A surface that mixes charged side chains, aromatic rings and glycine-rich loop poses a chemical problem for an antibody, which must displace water from it without leaving buried polar groups unpaired. The site studied here, formed by helices and loops of a bacterial nitrite reductase [NAD(P)H] sequence, was such a surface, and the binder was an antibody Fv. Every structure and every statement about binding came from prediction, not measurement.

Target sequence: MNDDDHVCLCFHVTRHKVMQFIRAERPKKASQLSECYGAGTGCGWCRPFLEKMMQESDPAEAELPEASVYAKERATYRQK

Starting design: VH: QVQLQESGPGLVKPSETLSLTCTVSGFSVSVAPLHWVRQAPGKGLEWLGVIYPYGITYYNTPFTSRLTISVDTSKNQFSLKLSSVTAADTAVYYCARNDDENELHWGQGTLVTVSS VL: EIVLTQSPDFQSVTPKEKVTITCRASQSASYLVHWYQQKPDQSPKLLIKHASTLLSGIPSRFSGSGSGTDFTLTINSLEAEDAATYYCQQNDWSSWTFGQGTKLEIK

Co-folded model of the target and the binder:
């Protein structure tokens, strides 16, 4: 997943915005990423991936799926 | 209309496993975070755990060794198993679904009594 | 774990009076606090999401406020049907907690 790709597809929050929020605000819990444009407060798809970004010392080191795979799997999640 | 319905035995013997099923209609169990919450008689609400997409689960700390939450997509159900029960596990058990607006939809609850 | 402490535990209230229930978190819950109403033998009912957002179909006499560690549920002009137990709930995605509850009775 590249920096301009959306990690939160419900609110169109990019990986870059989430990384910058973590670096600047140093949240203690992933749910505090909700203050980054509402990330994670919609369908819940991105919550485990936001947790993964929080677990790393640098959020850029979190291995997230390639953007087309991520969007495809989320589309499957929402279809049913 | 989305509905959730808990089912299972109302009486469980101590040391046995409490097993409950939540049957969901109006949406798929694979498309939302799914929760179990309980309430002992006359007491407050206690969160047990959640299951997310791909089977990722989080359990409330006191229950991590005894609790399993799982999904059966073919039956559109998700379930609770709580092992080694005691009288302290007597409660009304609720299932609940997070919707796309981060709002919960609750089942009606089912009383489970743990008694010899 | 974020511990939620409600105040008061119990209150007997005259109809049409204003009621204030507080919820204090042991650490920041951001704005991710919900308020529920529960009547005897019923499932909890969501009244307020994300500290202050009133759900559709909930009477406008209910309101919520707060962020961080201090949250308030307010009932302006209490109705008899509002006799219930009220819970705050923090909404961390991997760990939820509820307050101990506040029981309201009508005098």
């Amino acid at each position: 997943m590249n920096d301009d790709d959306h990690v939160c597809l419900c609110f169109h929050v990019t990986r870059h915005k989430v990384m910058q929020f973590i670096r600047a605000e140093r949240p203690k819990k992933a749910s505090q990423l909700s203050e980054c444009y509402g990330a994670g407060t919609g369908c819940g798809w991105c919550r485990p991936f936001l947790e993964k970004m929080m677990q790393e010392s640098d959020p850029a080191e979190a291995e997230l799926p390639e953007a087309s795979v991520y969007a495809k799997e989320r589309a499957t999640y929402r279809q049913k | 209309q989305v509905q959730l319905q808990e089912s299972g035995p109302g009486l469980v013997k101590p040391s046995e496993t409490l097993s409950l099923t939540c049957t969901v209609s109006g949406f798929s169990v694979s498309v939302a975070p799914l929760h179990w919450v309980r309430q002992a008689p006359g007491k407050g609400l206690e969160w047990l755990g959640v299951i997310y997409p791909y089977g990722i689960t989080y359990y409330n700390t006191p229950f991590t060794s005894r609790l399993t939450i799982s999904v059966d997509t073919s039956k559109n159900q998700f379930s609770l198993k709580l092992s080694s029960v005691t009288a302290a596990d007597t409660a009304v058990y609720y299932c609940a679904r997070n919707d796309d607006e981060n709002e919960l939809h609750w089942g009606q609850g089912t009383l489970v009594t743990v008694s010899s | 774990e974020i511990v939620l402490t409600q105040s008061p535990d119990f209150q007997s209230v005259t109809p049409k009076e204003k009621v204030t229930i507080t919820c204090r978190a042991s650490q920041s819950a951001s704005y991710l606090v919900h308020w529920y109403q529960q009547k005897p033998d019923q499932s909890p009912k969501l009244l307020i999401k994300h500290a202050s957002t009133l759900l559709s179909g909930i009477p406008s006499r209910f309101s919520g406020s707060g962020s961080g560690t201090d949250f308030t549920l307010t009932i302006n002009s209490l109705e008899a049907e509002d006799a219930a137990t009220y819970y705050c709930q923090q909404n961390d995605w991997s760990s939820w907690t509820f307050g101990q509850g506040t029981k309201l009775e009508i005098k």

Binder residues are marked HC (heavy chain) or LC (light chain), and unmarked residues belong to the target. Numbering is sequential along each chain and follows no antibody scheme.

The first substitution, LC Asp92Thr, replaced a CDR-L3 carboxylate that formed a salt bridge with Lys29 and a hydrogen bond with Ser31, although it lay near the like charge of Glu51. The mutant was predicted to bind less avidly than the starting design, which remained the running best. It could not be placed reliably on the target, but the loss of those polar partners probably outweighed any relief from repulsion.

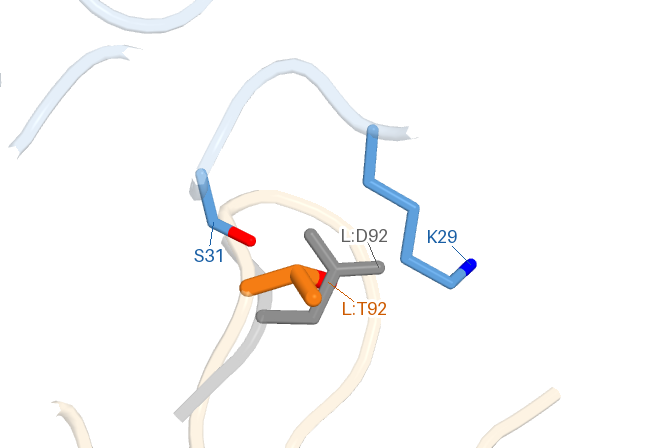
LC Asp92Thr is overlaid on the earlier pose near Lys29 and Ser31, with the old side chain gray, the new one orange and target residues blue. Only one of the repeated predictions is pictured each time, with dashes for its possible hydrogen bonds; the text goes by what most predictions agree on, which may be fewer bonds.

HC Ala32Ser added a hydroxyl to a CDR-H1 residue that only grazed Tyr77. When it was introduced, computed binding stayed about level, and it was not kept. Serine brushed Tyr77 just as lightly, apparently finding no partner on the target.

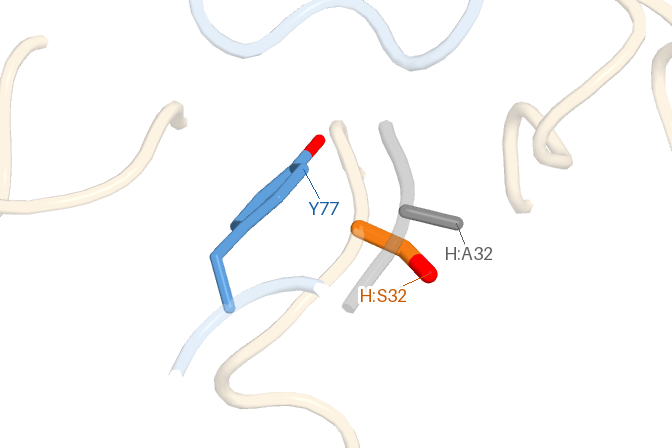
HC Ala32Ser is shown beside Tyr77.

HC Tyr54Phe removed the hydroxyl from a CDR-H2 residue that lay against Trp45, Phe49 and Glu73 and hydrogen-bonded to the last. The prediction was roughly flat binding, and tyrosine stayed. Phenylalanine kept the same neighbours without the hydrogen bond, while backbone hydrogen bonds appeared between HC Asp100 and Cys43 and between HC Asn102 and Gly42. The hydroxyl therefore seemed dispensable, or its loss was offset elsewhere.

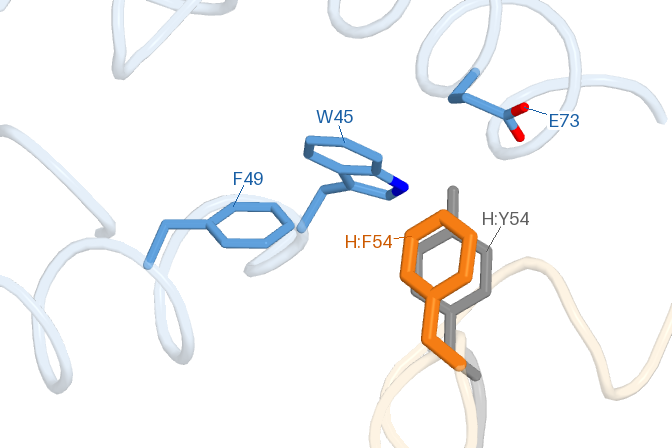
HC Tyr54Phe is shown with Trp45, Phe49 and Glu73.

HC Tyr54Thr exchanged the same ring beside Trp45 and Phe49 for a short, branched alcohol. With this modification the expected affinity fell, and the variant was dropped. Its pose was uncertain, but threonine was plausibly too small to cover these aromatic neighbours.

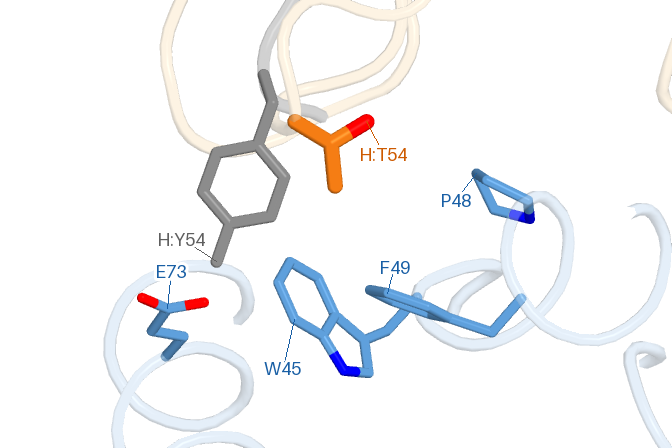
HC Tyr54Thr is shown with Trp45, Pro48, Phe49 and Glu73.

HC Asp100Asn neutralized a CDR-H3 residue that touched Cys43 and formed a salt bridge with Arg78. The model returned impaired binding, so aspartate was retained. No dependable complex emerged, although the similar size of the two side chains pointed to the missing charge as the cause.

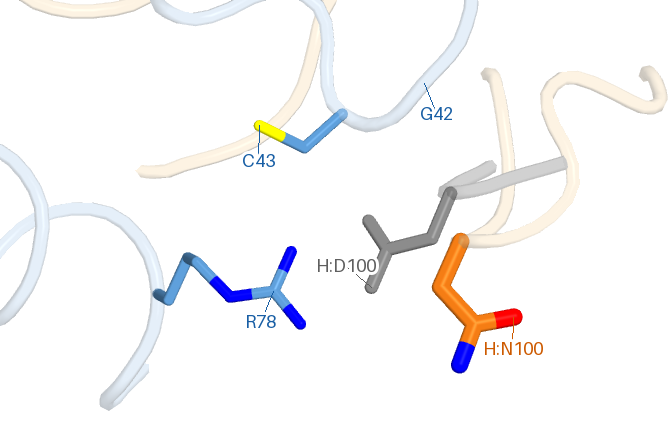
HC Asp100Asn is overlaid on the earlier pose near Gly42, Cys43 and Arg78.

HC Asp100Glu placed the carboxylate that paired with Arg78 on a side chain one methylene longer. It amounted to a predicted downgrade and was set aside. The new contacts could not be assigned, but charge alone appeared insufficient, perhaps because the acid had to sit at a particular distance from the backbone.

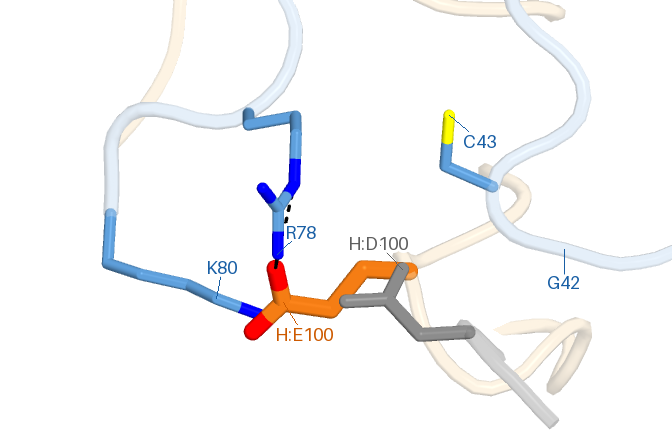
HC Asp100Glu is shown with Gly42, Cys43, Arg78 and Lys80.

HC Ser28Leu put a hydrophobic side chain at a CDR-H1 position with no persistent target contact. This mutant was expected to bind less avidly than the running best and was not adopted. Its placement was unreliable, and the contacts offered no explanation.

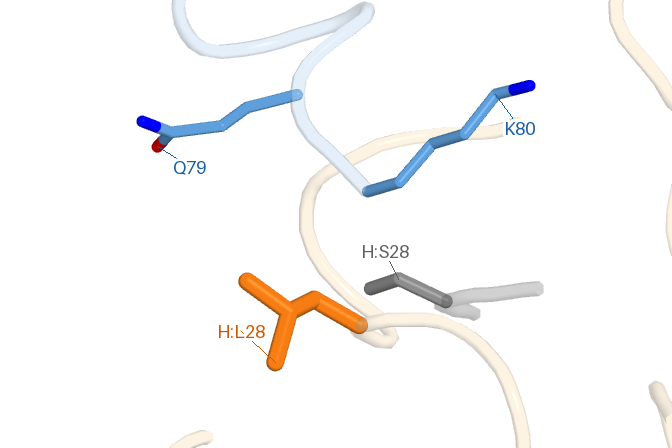
HC Ser28Leu is shown with Gln79 and Lys80.

HC Tyr52Gly removed a CDR-H2 ring that rested on Arg47 and Pro48. Introducing it gave looser modelled binding, leaving the running best unchanged. No pose could be trusted, but glycine presumably gave up that contact surface and may also have made the loop more flexible.

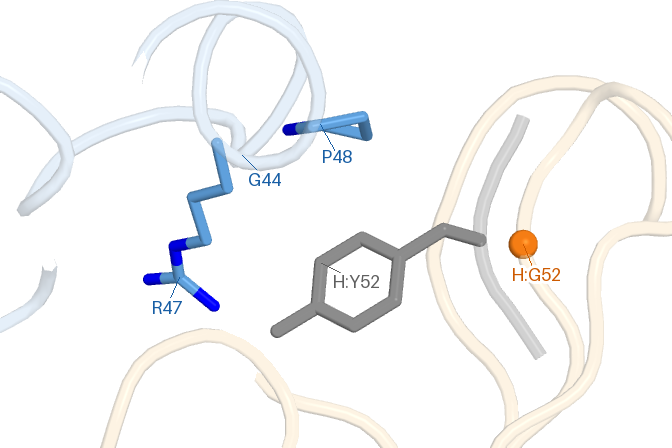
HC Tyr52Gly is overlaid on the earlier pose near Gly44, Arg47 and Pro48.

HC Asn102Leu replaced a CDR-H3 amide, hydrogen-bonded to Arg47, with a hydrocarbon of similar size. Here predicted binding went up, and the variant became the running best. Leucine lay against Arg47, while HC Tyr58 gained contact and a hydrogen bond with Glu51. Arginine offers methylene groups as well as a charge, so nonpolar packing may have helped, as may the adjustment around HC Tyr58.

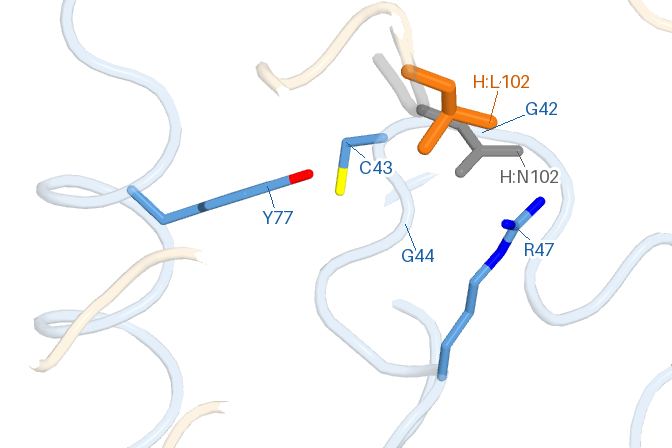
HC Asn102Leu is shown near Gly42, Cys43, Gly44, Arg47 and Tyr77, with the old binder overlaid on the new pose.

On this background, HC Tyr54Asn put a small amide in place of the ring, which now contacted Phe49, Pro65 and Glu73 and still hydrogen-bonded to the glutamate. Through this change the computed affinity fell sharply, and it was discarded. The complex was poorly defined, but hydrogen-bonding capacity seemed no substitute for aromatic surface.

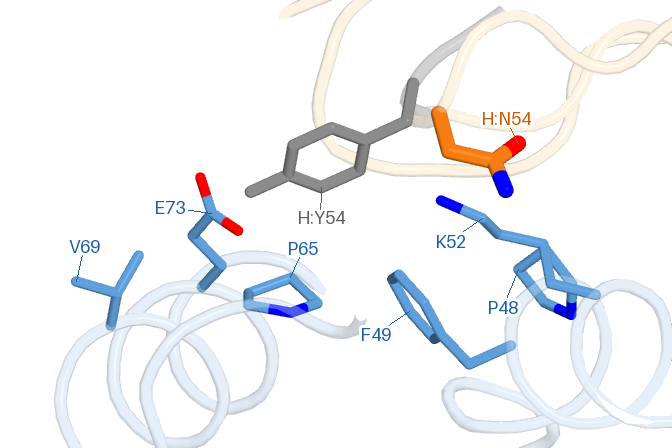
HC Tyr54Asn is overlaid on the earlier pose among residues including Phe49, Pro65 and Glu73.

HC Tyr54Arg offered the same neighbours, including acidic Glu73, a long cationic side chain. The model indicated severely impaired binding, and tyrosine again stayed. No credible pose supported a salt bridge. Since only phenylalanine had matched tyrosine, the position appeared to need a ring more than length or polarity.

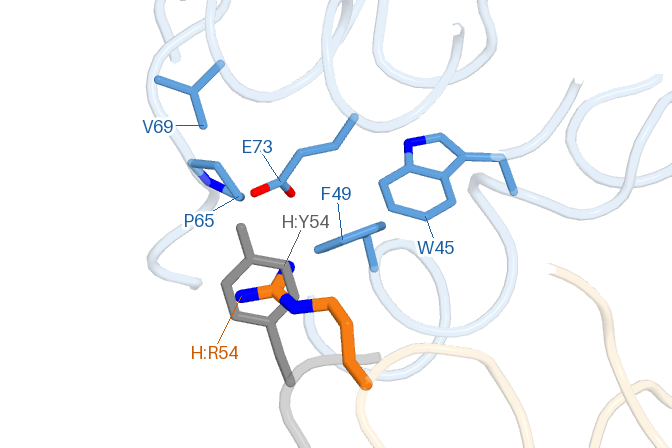
HC Tyr54Arg is shown with Trp45, Phe49, Pro65, Val69 and Glu73.

HC Val31Ile added a carbon to a CDR-H1 residue that touched Thr76 and Tyr77 in the running best. It counted as an upgrade to predicted binding and was carried forward. Isoleucine rested on Thr76 and acquired no new partner in this model, so a closer local fit was possible but not evident from the contacts.

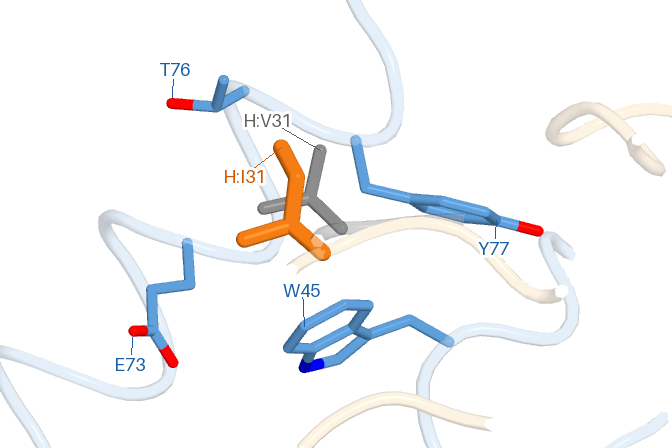
HC Val31Ile is shown with Trp45, Glu73, Thr76 and Tyr77.

LC Leu32Phe introduced a ring in CDR-L1, where leucine by then made only glancing contact with Ser31. The mutant was predicted to bind more avidly than the running best and replaced it. Phenylalanine met both Ser31 and Thr41, suggesting that its larger, flat side chain reached a loop that leucine did not.

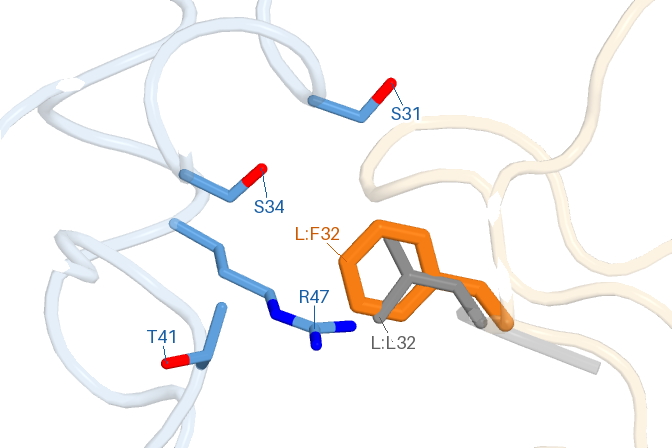
LC Leu32Phe is shown with Ser31, Ser34, Thr41 and Arg47.

HC Ala32Ser was then made in this design, where alanine had no consistent target contact. Its introduction gave tighter computed binding, and it joined the running best. Serine also stayed clear of the target, but HC Phe27 now touched Gln79, and HC Arg97 hydrogen-bonded to the Tyr77 backbone. An indirect effect on loop positioning was plausible, and the earlier neutral result implied that it depended on the surrounding sequence.

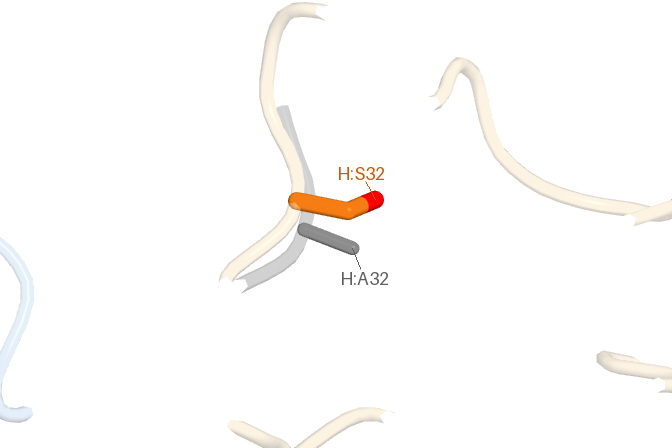
HC Ala32Ser is shown with no target residue near enough to be drawn.

LC Phe32Leu restored the original side chain where the ring now lay against Thr41. Predicted binding was down, so phenylalanine was retained. Leucine contacted Ser31 instead, and although HC Phe27 shifted from Gln79 to Tyr77 and HC Leu102 regained Arg47, the LC Asp92 salt bridge to Lys29 and a hydrogen bond from the LC Asn91 backbone to Arg47 disappeared. The ring may thus have helped to seat CDR-L3 as well.

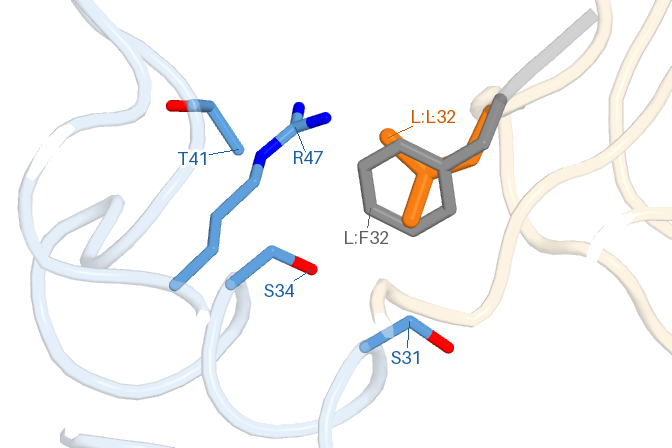
LC Phe32Leu is shown with Ser31, Ser34, Thr41 and Arg47.

HC Asp100Ile substituted a hydrocarbon for the acid that paired with Arg78 and now touched both Cys43 and Tyr77. So modified, the binder lost much of its expected affinity, and the running best stood. Isoleucine contacted the same residues but could not form the salt bridge, and other contacts were lost, including that of HC Arg97 with the Tyr77 backbone. Packing apparently could not replace a well-placed negative charge.

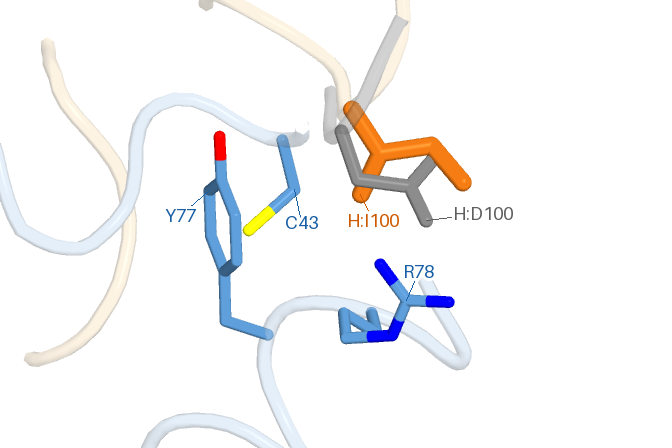
HC Asp100Ile is shown with Cys43, Tyr77 and Arg78.

The best design overall carried HC Val31Ile + HC Ala32Ser + HC Asn102Leu + LC Leu32Phe. It was predicted to bind far better than the starting design, with a confidently modelled interface.

Final design: VH: QVQLQESGPGLVKPSETLSLTCTVSGFSVSISPLHWVRQAPGKGLEWLGVIYPYGITYYNTPFTSRLTISVDTSKNQFSLKLSSVTAADTAVYYCARNDDELELHWGQGTLVTVSS VL: EIVLTQSPDFQSVTPKEKVTITCRASQSASYFVHWYQQKPDQSPKLLIKHASTLLSGIPSRFSGSGSGTDFTLTINSLEAEDAATYYCQQNDWSSWTFGQGTKLEIK

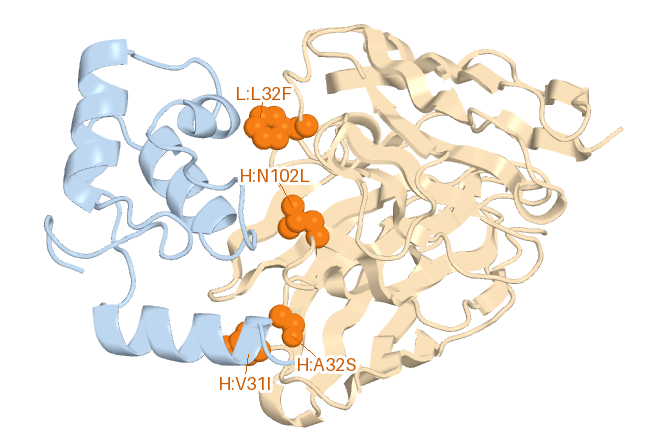
The final complex is shown with the target pale blue, the binder pale orange and the side chains that differ from the start as orange spheres.

Taken together, the predictions favored short acidic side chains facing the target's basic residues: aspartate at HC 100 for Arg78 and at LC 92 for Lys29. They also favored aromatic rings, with tyrosine at HC 52 over Pro48, tyrosine or phenylalanine at HC 54 beside Phe49 and Glu73, and phenylalanine at LC 32 against Thr41. LC Trp93 covered a broad patch including Ala30, Gly40, Arg47 and Leu50, although it was never varied. Isoleucine at HC 31, leucine at HC 102 and, in the later background, serine at HC 32 were preferred too, the last two without steady target contact in the final model. The predictions argued against replacing either aspartate with a neutral residue, lengthening the one at HC 100, trading the tested rings for nonaromatic side chains, or placing leucine at HC 28.